Designing an antibody Fv against a dinitrogenase iron-molybdenum cofactor biosynthesis domain-containing protein

The binder covered a surface where a helix, a strand and nearby loops presented many charged side chains. The target was a dinitrogenase iron-molybdenum cofactor biosynthesis domain-containing protein from Candidatus Methanomassiliicoccus intestinalis, possibly a single domain of it. Every structure and outcome here was computed, not measured.

Target sequence: MKLCVSAEDPELESLVAEEFGHADYFIIYDSETREWNAYPNEATISAEGSGIMAAEQVVKLGPEVVLTGFVGPHGKKILEDAGIKLVFDEDGTVRSSIDRWLKKQ

Starting Fv: VH: EVQLVESGGGVVQPGRSLRLSCAASGFTDDDGSMHWVRQAPGKGPEWVAVISSIIDLKHSADSVKGRFTISRDNSFNTLYLQMNSLGPEDTAVYYCARAAILYSERESSIVLQFWGQGTLVTVSS VL: QSVLTQPPSVSGAPGQRVTISCTGSSSNIGGGNDVHWYQQLPGRAPKLLIFDNNKRPSGVPDRFSGSKSGTSASLAITGLQTEDEAYYYCQSTGSNPLYKVFGGGTKVTVL

Numbering is sequential along each chain. Binder residues are marked heavy-chain or light-chain, and unmarked residues are the target's.

Round 1. The replacements were heavy-chain Y103I, where tyrosine had hydrogen-bonded to and rested against K76, and light-chain G32S, where glycine had grazed M1 and Q105. The variant scored about level with the starting design, which remained the running best. Isoleucine only brushed K76 while serine settled against M1, so the tyrosine's bond seemed dispensable or compensated.

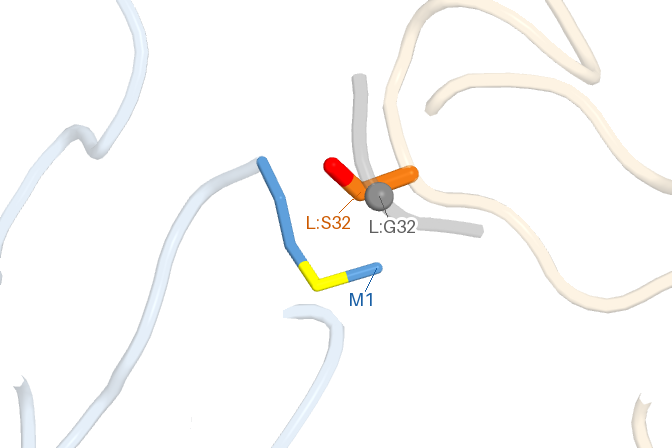
Light-chain G32S near M1, with old side chains gray, new ones orange and target residues blue throughout the close-ups. Dashes in these pictures mark polar contacts in a single prediction; some don't hold up in repeat predictions, and the text doesn't count them.

Round 2. Heavy-chain R106A, S108L and I110R all altered CDR-H3. Arginine had bonded to the F88 and D89 backbone and salt-bridged E90, serine had hydrogen-bonded to E80 and the L86 backbone, and isoleucine had lain against E80 and G83. The set was predicted to destabilize the complex severely. No reliable pose emerged, perhaps because the loop's hold on the strand was disturbed.

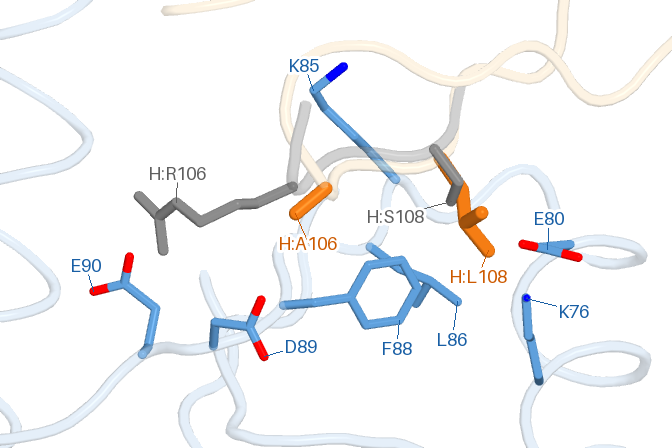
Heavy-chain R106A and S108L overlaid on the earlier pose, near E80, L86, F88 and E90.

Round 3. Heavy-chain D31S removed a salt bridge to K77, and light-chain G31A changed a residue bonded backbone to backbone with M1. The pair outperformed the running best in silico and was carried forward. Serine still touched K77, alanine kept the M1 bond, and heavy-chain D30 took over the salt bridge. Alanine may have steadied its loop, though neither replacement was isolated.

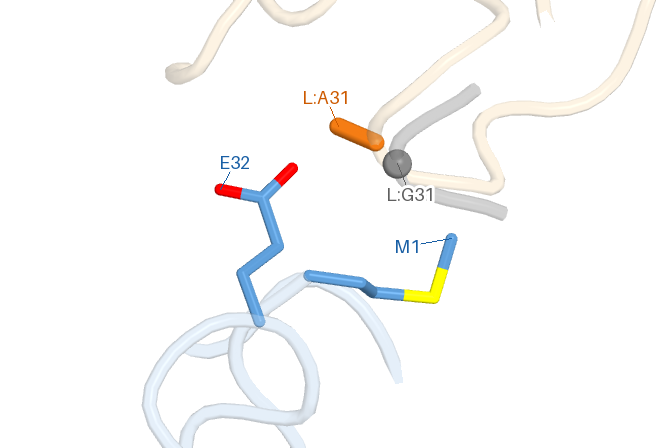
Light-chain G31A near M1 and E32.

Round 4. Heavy-chain S108K replaced the serine bonded to E80 and L86. With it came light-chain A31I, at the M1 contact, and N53T, which had no steady partner. This variant scored far below the running best. Its placement was uncertain; a long lysine may have fitted poorly where serine sat close to the strand.

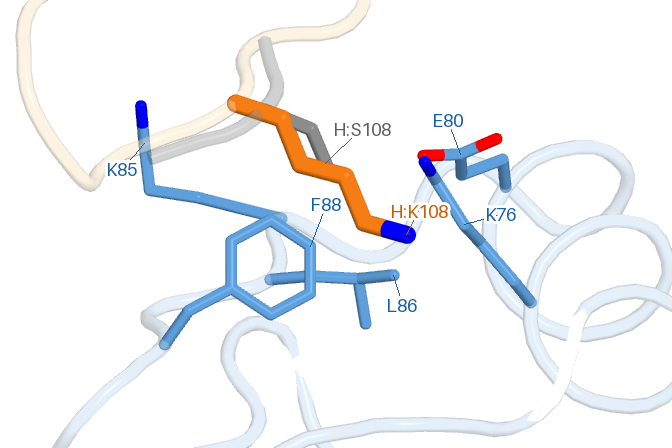
Heavy-chain S108K overlaid on the earlier pose, near E80, L86 and F88.

Round 5. Heavy-chain I54W enlarged a CDR-H2 residue that lay against K77 and D81 and bonded to D81 through its backbone. Light-chain D52S removed a salt bridge to K85. The change was computed to be neutral and was not kept. Tryptophan preserved isoleucine's contacts, suggesting room for bulk, while serine merely grazed K85, which had other acidic partners.

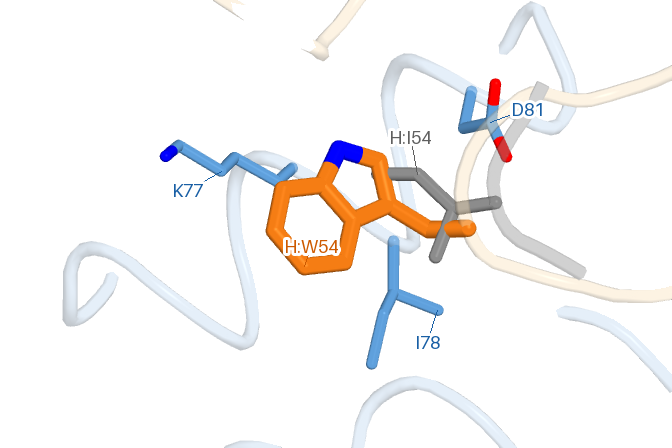
Heavy-chain I54W near K77, I78 and D81.

Round 6. Heavy-chain E107G removed a side chain that salt-bridged K85 and rested on V87, and light-chain G30A altered a faint contact with E32. The pair underperformed in silico. Alanine still skimmed E32, but glycine only brushed L86, V87 and F88. New light-chain hydrogen bonds to E64 and Q105 apparently could not make up the loss.

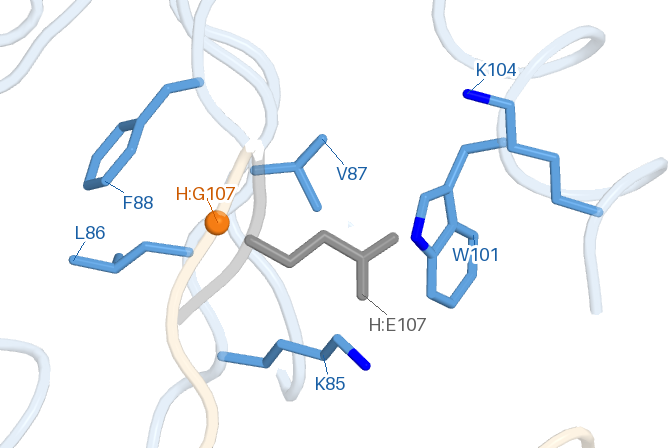
Heavy-chain E107G near K85, L86, V87 and F88.

Round 7. Heavy-chain S108A deleted the hydroxyl beside E80 and L86, while light-chain G94D placed an acid where glycine had grazed E64. The variant was expected to be a weaker binder. It adopted another pose, with alanine against P10 and aspartate lacking a steady partner. Either lost hydrogen bonding or repulsion from E64 could have been responsible.

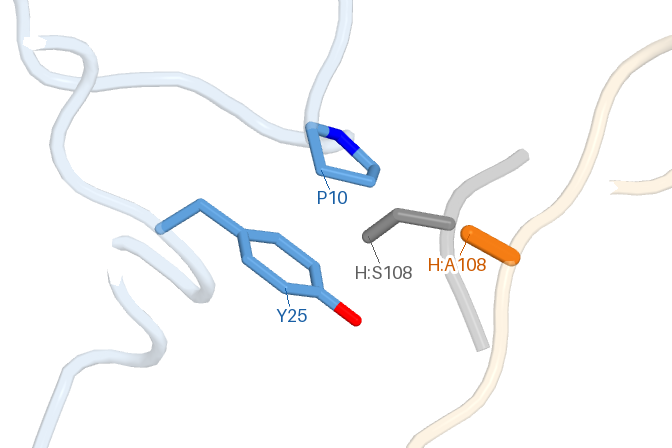
Heavy-chain S108A near P10 and Y25, with the old binder overlaid on the variant's pose.

Round 8. Heavy-chain S31D and light-chain A31G reversed round 3 at the K77 and M1 contacts, and light-chain N33Y enlarged a residue barely reaching M1 and E64. The variant scored about the same as the running best, which stood. Aspartate reclaimed K77 from heavy-chain D30, and glycine lost the M1 bond. Tyrosine lay against M1 and hydrogen-bonded to E64, plausibly offsetting the reversals.

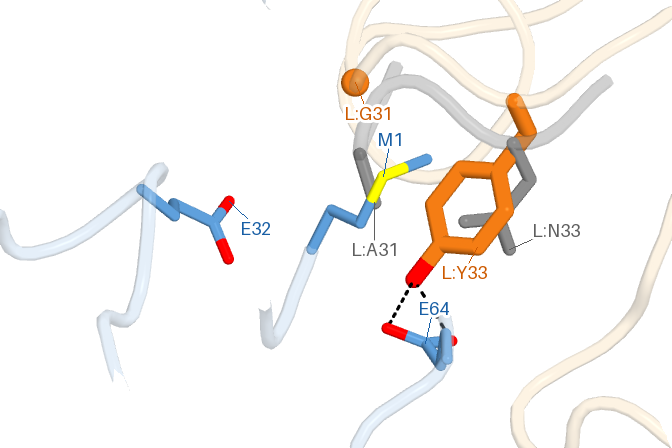
Light-chain N33Y and A31G near M1, E32 and E64.

Round 9. Heavy-chain Y103L and R106P changed residues touching K76 and the F88–E90 loop, respectively, and light-chain D52G removed a K85 salt bridge. Together they were computed to be highly unfavorable. No dependable pose was found. Since the other positions had tolerated changes, suspicion fell on proline, which lacks both arginine's charge and a backbone NH.

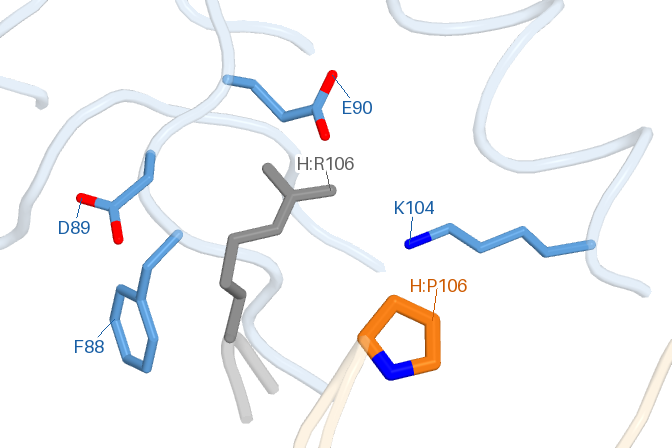
Heavy-chain R106P overlaid on the earlier pose, near F88, D89 and E90.

Round 10. Heavy-chain E107S shortened the partner of K85 and V87, and light-chain L98I reshaped a contact with A82. The pair underperformed in silico by a wide margin. Serine had no steady contact, isoleucine moved to I45, and heavy-chain D30 and S52 lost K77 and D81. As in round 6, the glutamate seemed to matter, though it was not changed alone.

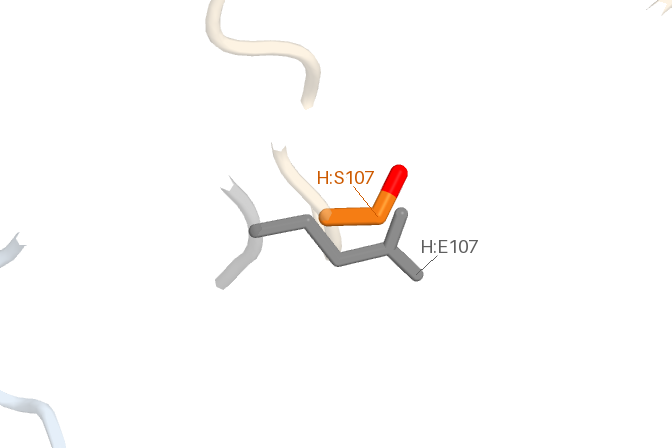
Heavy-chain E107S, with the old binder overlaid on the variant's pose and no target residue close enough to draw.

Round 11. Heavy-chain I54L and I110N replaced isoleucines lying against K77 and D81, and against E80 and G83, respectively. Predicted stability was essentially unchanged, and neither was retained. Leucine kept the old contacts, while asparagine touched G83 and bonded to the E80 backbone. That bond may have balanced those lost by heavy-chain S52 and S108.

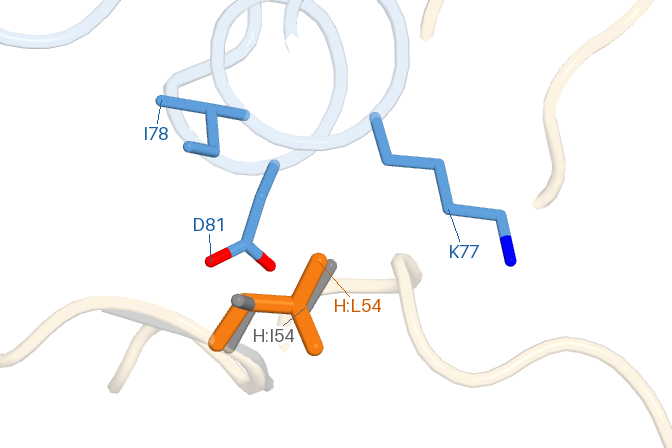
Heavy-chain I54L near K77, I78 and D81.

Round 12. Heavy-chain S53L changed a residue whose backbone bonded to D81, and light-chain N96G changed one without a steady contact. The pair was predicted to stabilize the complex and became the running best. Leucine kept the bond and glycine grazed E64. Heavy-chain G32 gained a backbone bond to D81 and light-chain G32 one to Q105, hinting that the loops had settled better.

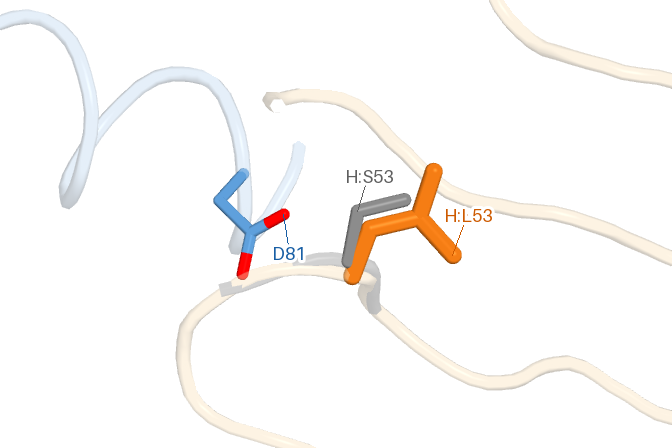
Heavy-chain S53L near D81.

Round 13. Heavy-chain I55L altered a residue touching V59, I78 and D81, heavy-chain Y103E one hydrogen-bonded to K76 and E80, and light-chain N33K one resting on M1. The variant scored above the running best and replaced it. Leucine preserved its contacts, glutamate salt-bridged K76 despite nearby E80, and lysine added a salt bridge to E64. Charge pairing probably helped, but individual contributions were unresolved.

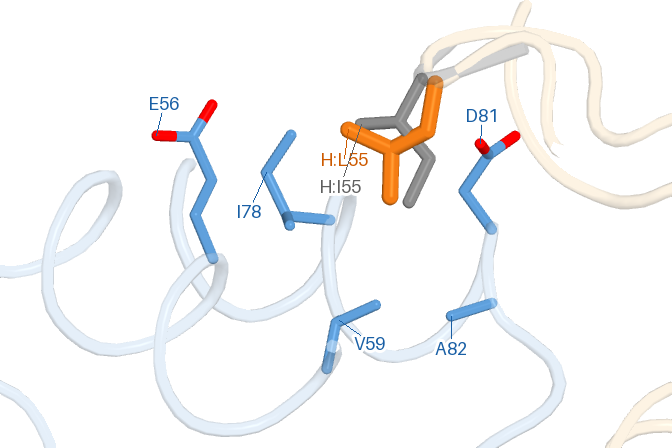
Heavy-chain I55L near V59, I78 and D81.

Round 14. Heavy-chain I54L, at the K77 and D81 contact, was combined with heavy-chain A99V, which had no steady partner. The variant performed comparably in silico and was set aside. Leucine again reproduced isoleucine's contacts and valine gained none, consistent with conservative changes.

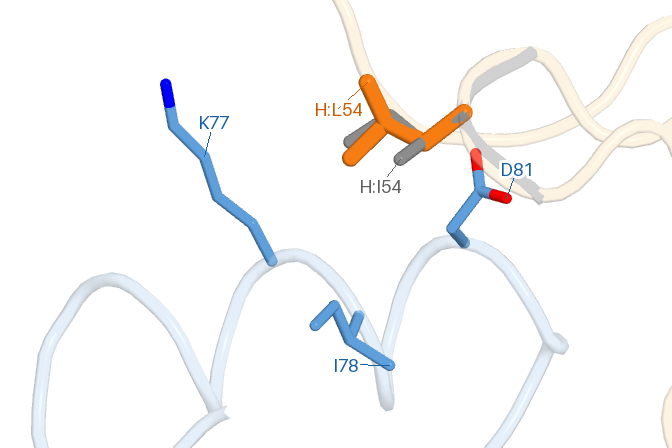
Heavy-chain I54L near K77, I78 and D81.

Round 15. Heavy-chain I54E put an acid at that same contact, and heavy-chain E103D shortened the salt-bridge partner of K76. A much weaker binder was expected from the result. The pose could not be established. Glutamate may have been repelled by D81 where hydrophobic residues were tolerated, and aspartate may have reached K76 poorly.

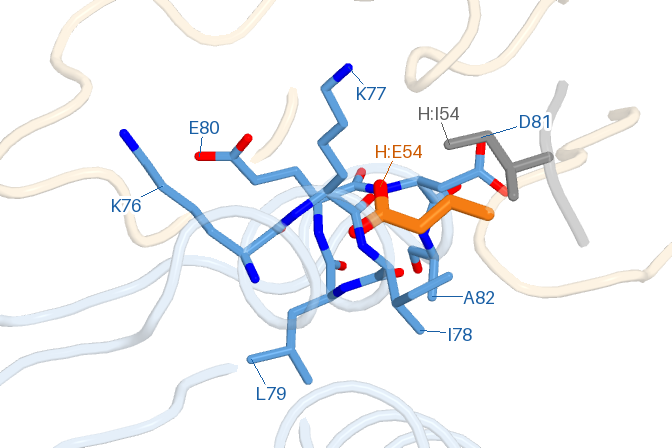
Heavy-chain I54E overlaid on the earlier pose, near K77, E80 and D81.

Round 16. Heavy-chain E107M replaced the partner of K85, V87 and W101, heavy-chain S108D that of E80, L86 and F88, and light-chain K33W that of M1 and E64. The set was computed to be strongly unfavorable. No credible pose remained. Losing salt bridges and placing an acid beside E80 were plausible causes.

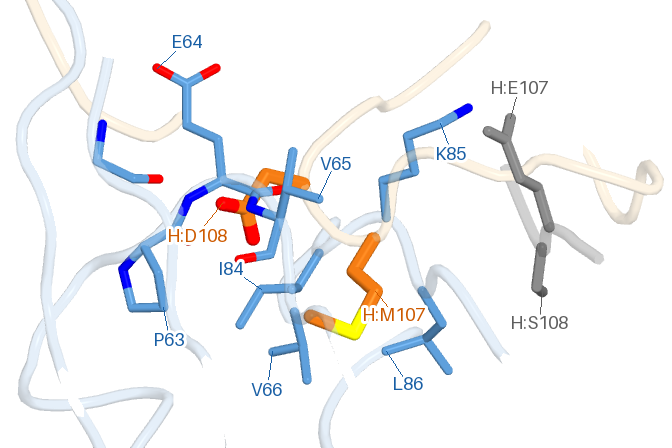
Heavy-chain E107M and S108D overlaid on the earlier pose, near I84, K85 and L86.

The overall best came from round 13 and carried heavy-chain D31S, S53L, I55L and Y103E with light-chain G31A, N33K and N96G. It scored far above the start, with a confidently predicted interface.

Final Fv: VH: EVQLVESGGGVVQPGRSLRLSCAASGFTDDSGSMHWVRQAPGKGPEWVAVISLILDLKHSADSVKGRFTISRDNSFNTLYLQMNSLGPEDTAVYYCARAAILESERESSIVLQFWGQGTLVTVSS VL: QSVLTQPPSVSGAPGQRVTISCTGSSSNIGAGKDVHWYQQLPGRAPKLLIFDNNKRPSGVPDRFSGSKSGTSASLAITGLQTEDEAYYYCQSTGSGPLYKVFGGGTKVTVL

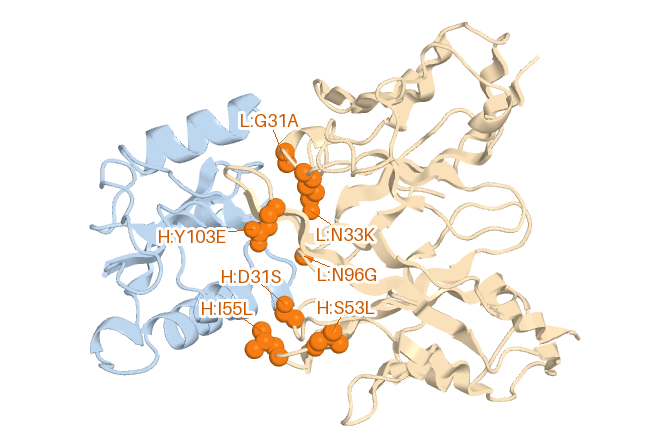
The final complex, with the target pale blue, the binder pale orange and side chains differing from the start as orange spheres.

The predictions favored keeping heavy-chain R106, E107 and S108 along the target's strand and adjoining loop: a base for E90, an acid for K85, and a small hydroxyl for E80. Every variant altering these fared worse, although none tested a replacement alone. On the helix, they favored backbone bonds from heavy-chain positions 53 to 55 to D81, with hydrophobic side chains at 54 and 55. Around the edge, they favored complementary charges: heavy-chain D30 for K77, heavy-chain E103 for K76 and light-chain K33 for E64. The changes to avoid appeared to be bulk or charge at heavy-chain 108, proline at heavy-chain 106, and an acid at heavy-chain 54 beside D81.